User: The target is a Streptomyces LPXTG-site transpeptidase (sortase) family protein: MSLRHLDRLRPGDRLVLATREATYTYVVDQVLPRTSARDGGVLKPVPRSDVRAGYGYRTAGYYLTLTTCTPAYTSTYRLVVWGKLRSTTPR

The starting nanobody, numbered sequentially, is: DVQLVESGGGVVQPGGSLRLSCVASGYPVRYLPFGWYRQAPGKEREKVAHILLLGNTLYADSAKGRFTISRDESKNTVYLQMNSLRPEDTAAYYCRAFNVILATEYWGQGTLVTVSS

All structures and binding effects here are computed estimates, untested by experiment.

The first variant is R30K/L53F. Binder R30 touches target Y62, while binder L53 lies against target Y24, Y62 and L85, with a backbone hydrogen bond to Y62. What happens?

Expert: It is predicted to bind more weakly, so the starting design remains the parent, the design that further swaps build on. No reliable pose emerges, so contacts cannot explain the loss.

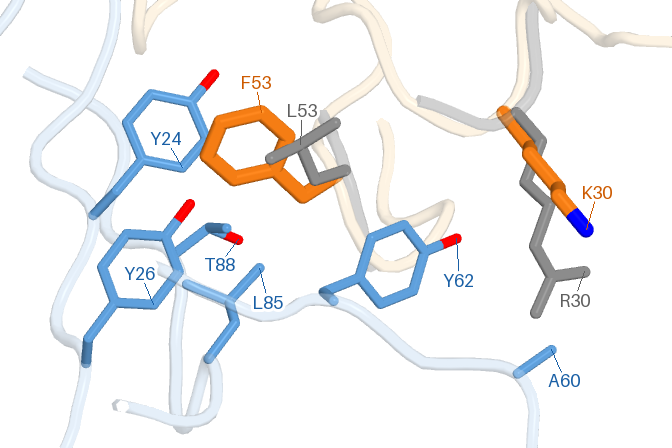
R30K/L53F is overlaid on the parent's pose, with old side chains gray, new ones orange and target residues, including Y24, Y62 and L85, blue. Dashes in these pictures mark polar contacts in a single prediction; some don't hold up in repeat predictions, and the text doesn't count them.

User: What about R30N/L53V/F98R, which also changes the CDR3 residue touching target T19?

Expert: The calculation disfavors it. Its placement is uncertain, and no single swap can be blamed.

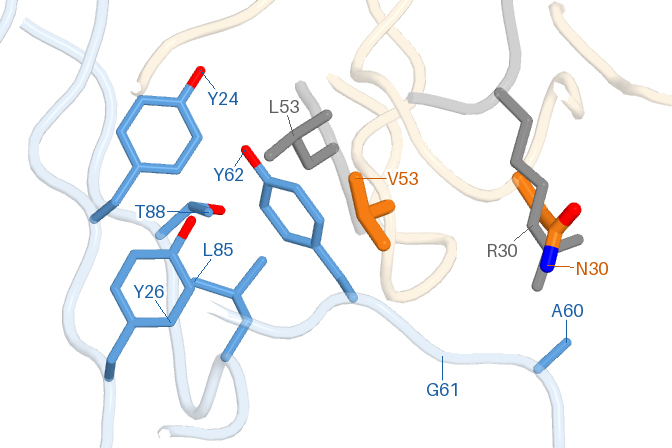
R30N and L53V are shown near target Y24, Y62 and L85.

User: And L52M/L53R in CDR2? Binder L52 rests against target A22 and T88.

Expert: This pair is expected to hurt. There is no dependable pose, though a charged arginine plausibly suits the target's tyrosine and leucine patch poorly.

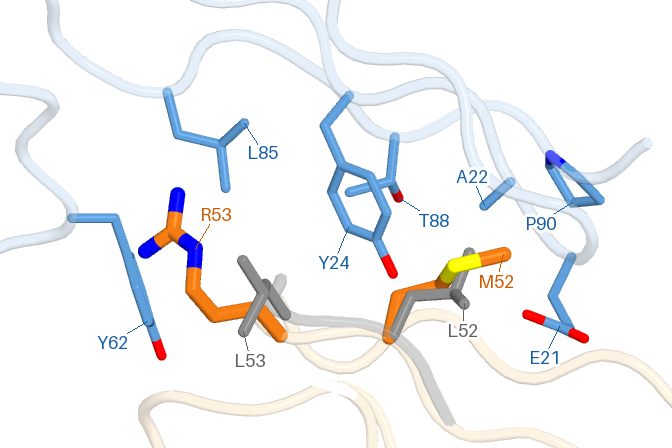
L52M/L53R is laid onto the parent's pose beside target A22, Y24, Y62 and T88.

User: How does R30S/L53M fare, with both original residues touching target Y62?

Expert: The modelled interface improves, making this the parent. M53 preserves leucine's contacts, and S30 forms a backbone hydrogen bond to target Y62. Binder N56 and L58 also reach target P90 and R91, respectively. Flexible, nonpolar methionine probably fits the patch, but neither swap is tested alone.

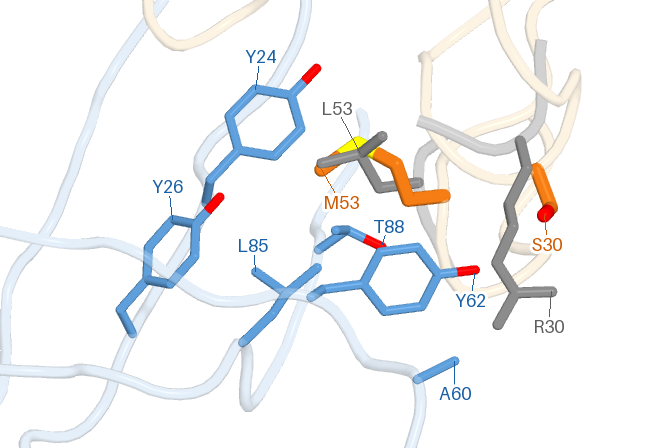
R30S/L53M appears with target Y24, Y62 and L85.

User: What of P28W/M53L? Binder P28, in CDR1, has no consistent target contact, and M53 covers target Y24, Y62 and L85.

Expert: A much weaker binder is expected, with no trustworthy pose. Leucine already fit position 53 in the starting design, so suspicion falls on P28W, which might disturb the loop's shape.

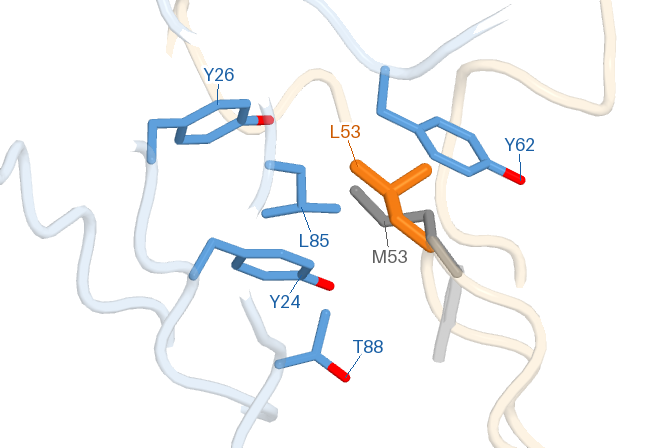
M53L is shown among target Y24, Y62 and L85.

User: And S30F/P33A/M53L? Binder S30 has its backbone bond to target Y62, P33 grazes target Y24, and M53 occupies the same patch.

Expert: The modelled interface improves greatly, and all three swaps enter the parent. F30 keeps the backbone bond and lies against target G61 and Y62, while binder Y31 gains target P45. A33 still only grazes, and L53 covers the patch without its backbone bond in this model. CDR2 loses some contact with target T88 and P90. Added aromatic packing at position 30 may outweigh that, although its share is not isolated.

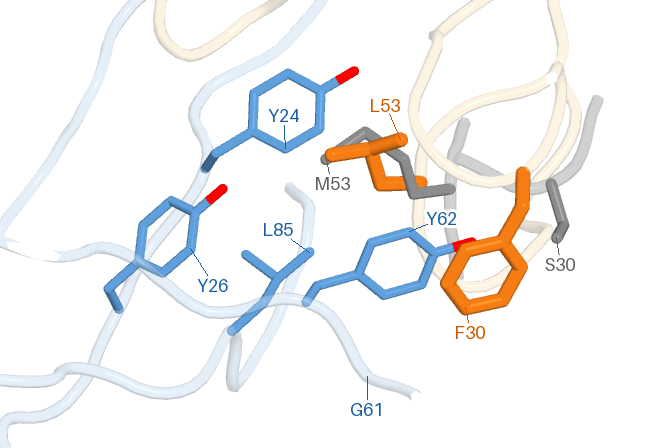
S30F and M53L are drawn with target Y24, G61, Y62 and L85.

User: What does L54F/F98W do? Binder L54 meets target Y62, L85 and S87, and F98 meets target T19.

Expert: It is strongly disfavored by the calculation. F54 adds target R86, W98 trades target T19 for E21, and binder L52 leaves target A22 for P90. The larger rings may unsettle the fit despite making new contacts.

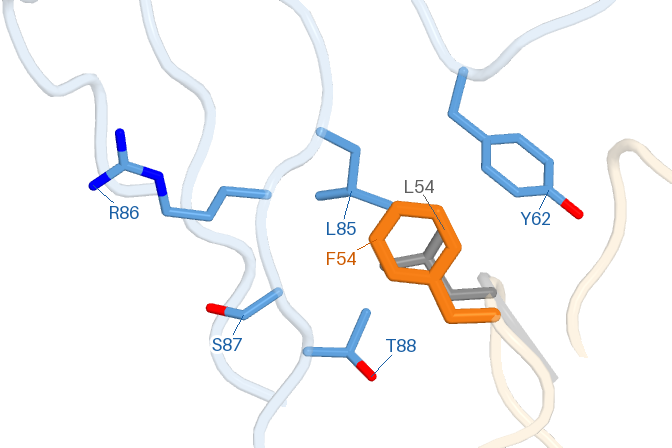
L54F is shown beside target Y62, L85, R86 and S87.

User: How about F30L/Y31S? These CDR1 rings share target Y62, with F30 also touching target G61 and Y31 target P45.

Expert: Predicted binding is far weaker. The pose is unresolved, but removing both rings plausibly strips away the packing around target Y62.

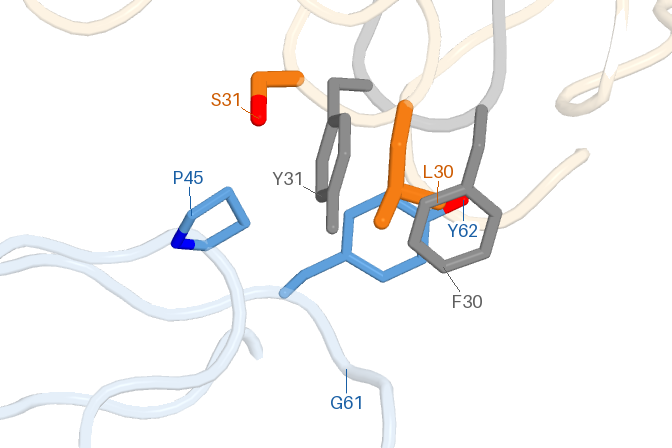
F30L/Y31S appears near target P45, G61 and Y62.

User: And L58F/F98S, where the old residues touch target P90 and T19, respectively?

Expert: The modelled interface deteriorates. F58 finds no stable partner, S98 leaves target T19 to hydrogen-bond with target E21, and binder H50 loses its contact with E21. The new bond apparently does not repay the lost packing.

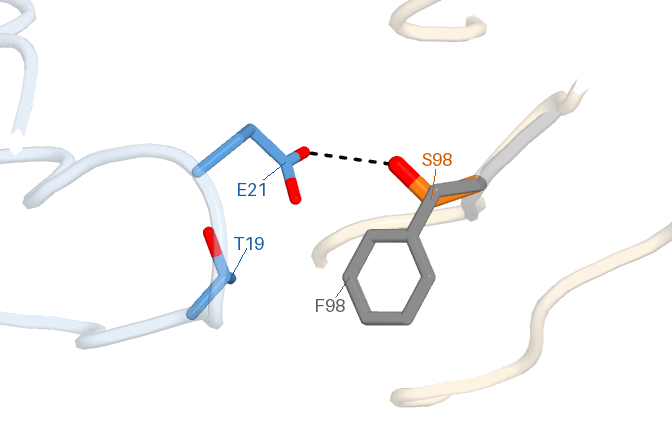
F98S is drawn with target T19 and E21.

User: What about L53I/V100I? Binder L53 covers target Y24, Y62 and L85, while V100, in CDR3, contacts target L17 and Y24.

Expert: These swaps are expected to hurt badly. The pose shifts: I53 retains only target Y62, and I100 meets target Y24 and Y62, with a backbone bond to Y26. Binder F30 loses its backbone bond and its contact with target G61. Isoleucine branches nearer the backbone than leucine and is larger than valine, so either swap could force the rearrangement.

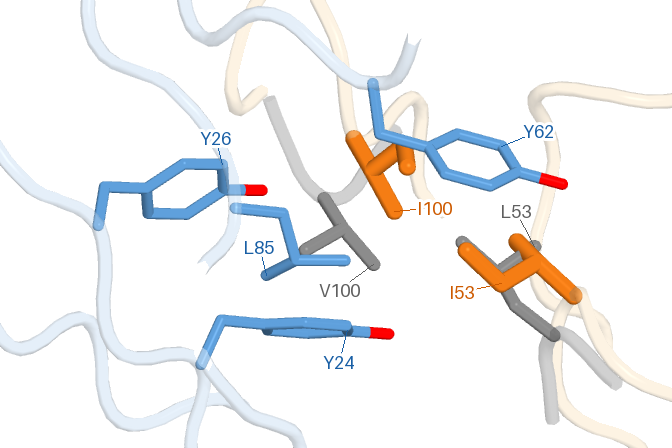
L53I/V100I is shown near target Y24, Y26, Y62 and L85, with the parent laid onto the new pose.

User: And F30V/L52I? Binder F30 sits against target G61 and Y62, and L52 against target A22 and T88.

Expert: The variant is predicted to bind much more weakly. I52 adds target E21 and P90, but V30 keeps only the backbone bond to target Y62. Losing the ring's broad surface is the likely cost.

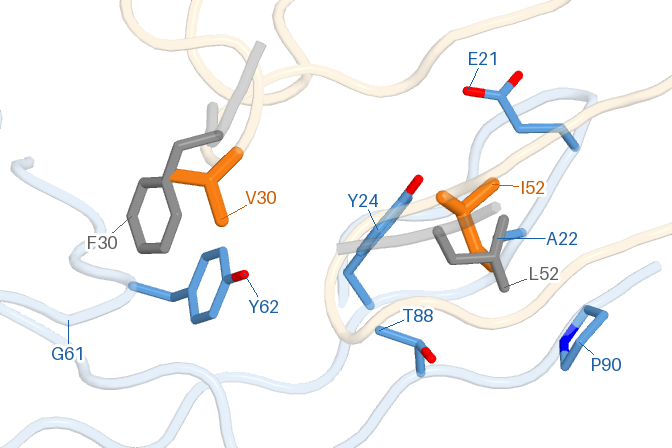
F30V/L52I appears with target A22, G61, Y62 and T88.

User: What follows from Y31N/L58Y? Binder Y31 touches target P45 and Y62, and L58 touches target P90.

Expert: The calculation heavily disfavors it and yields no reliable pose. Small, polar asparagine may be a poor substitute for the ring, though L58Y could also contribute.

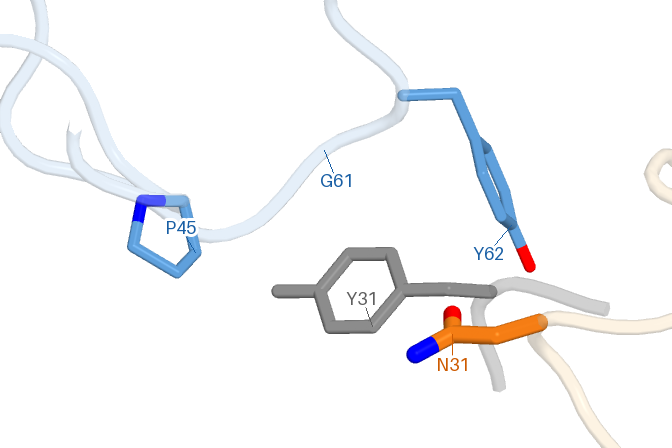
Y31N is shown near target P45, G61 and Y62.

User: How about N56Q/F98L? Binder N56, in CDR2, hydrogen-bonds to target T88, and F98 contacts target T19.

Expert: This is expected to be a stronger binder and becomes the parent. Q56 keeps the bond and reaches target P90, while L98 holds target T19. Binder V100 and I101 gain target T19 and Y26, respectively. Glutamine's extra length may help, and the smaller leucine may let CDR3 settle closer, but their effects are not separated.

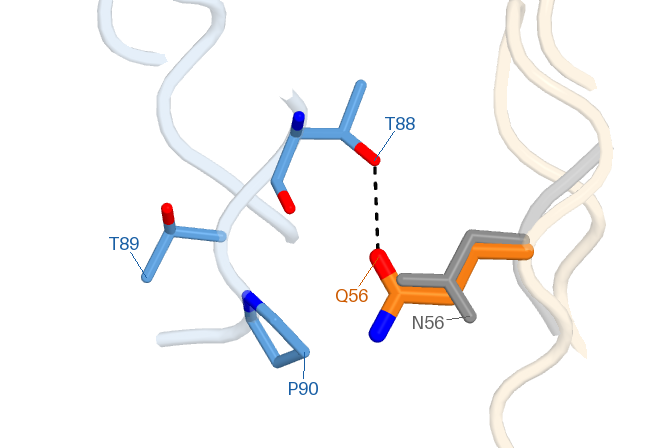
N56Q is drawn beside target T88, T89 and P90.

User: And Y31V/L54G? Binder Y31 meets target P45 and Y62, while L54 spans target Y62, L85, S87 and T88.

Expert: The modelled interface deteriorates sharply. V31 has no lasting contact, G54 only brushes target Y62 and L85, and binder F30 and Q56 lose their hydrogen bonds. New bonds form elsewhere, but probably cannot replace the missing side-chain packing.

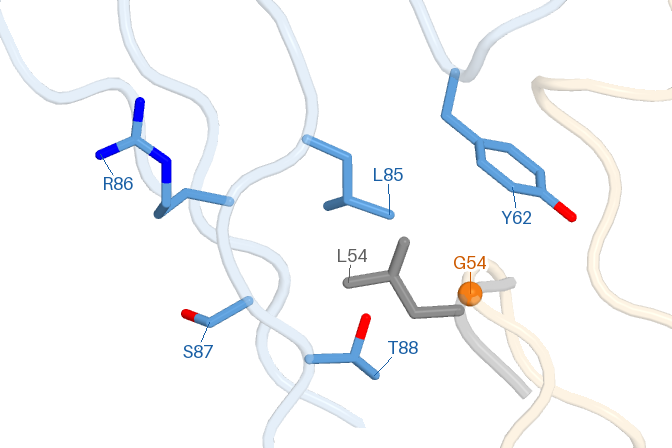
L54G appears with target Y62, L85, S87 and T88.

User: What about L53F/R96I? Binder L53 occupies its patch around target Y62, and R96, in CDR3, forms a salt bridge with target E21 while sitting near the like-charged target R20.

Expert: Much weaker binding is predicted, without a dependable pose. Isoleucine would remove any repulsion but also the salt bridge, and phenylalanine may crowd the patch.

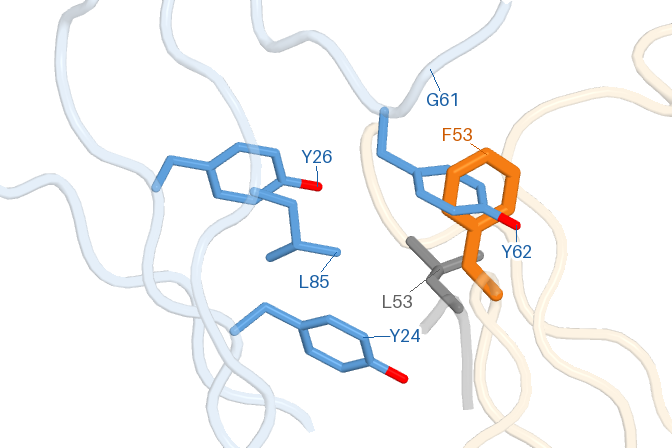
L53F is overlaid on the parent's pose near target Y24, Y62 and L85.

User: And Y31V/A33L? Binder Y31 lies against target P45 and Y62, and A33 just brushes target Y24.

Expert: The pair is expected to hurt greatly. No clear pose is available to explain it, although every variant replacing binder Y31 fares poorly.

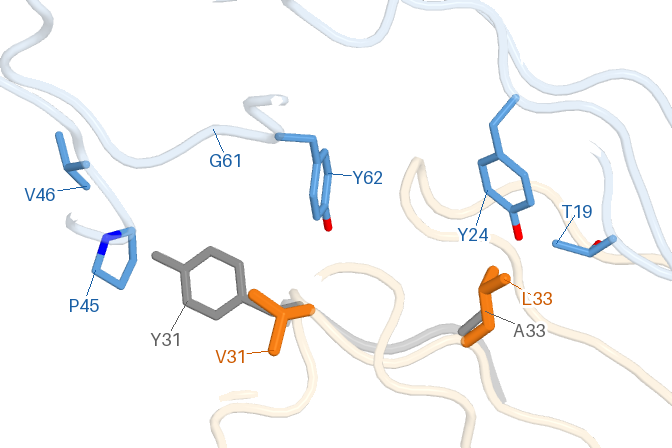
Y31V/A33L is laid onto the parent's pose beside target Y24, P45 and Y62.

User: Which design is best overall, and what does this target want from a binder?

Expert: The best carries R30F/P33A/N56Q/F98L relative to the start: DVQLVESGGGVVQPGGSLRLSCVASGYPVFYLAFGWYRQAPGKEREKVAHILLLGQTLYADSAKGRFTISRDESKNTVYLQMNSLRPEDTAAYYCRALNVILATEYWGQGTLVTVSS

Its interface is confidently modelled, and it is predicted to bind far more tightly than the starting nanobody.

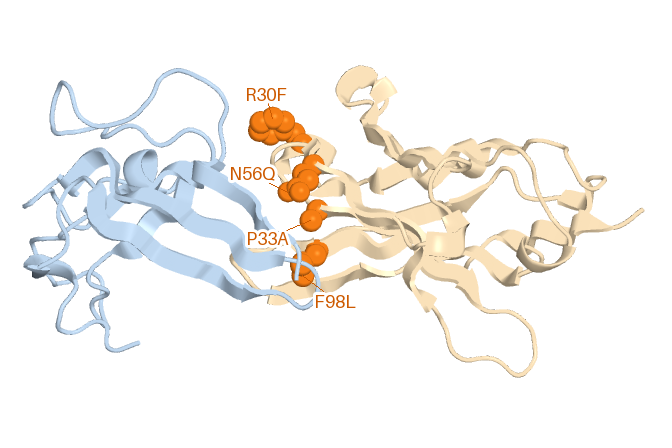
The final complex shows the target in pale blue and the binder in pale orange, with the R30F/P33A/N56Q/F98L side chains as orange spheres.

The predictions favor surrounding target Y62 with aromatic rings at binder positions 30 and 31 and leucines at 53 and 54, which also cover target L85. Along target T88 and P90, they favor binder leucines at 52 and 58 with a hydrogen-bonding glutamine at 56. In CDR3, the preferred design pairs R96 with target E21 and sets aliphatic L98, V100 and I101 against target L17, T19, Y24, Y26 and L64.

Variants that remove the CDR1 rings, put aromatics at 53, 54 or 58, place arginine, valine or isoleucine at 53, or make 98 polar are all disfavored. Because the swaps always come in combination, these preferences at individual positions remain inferences.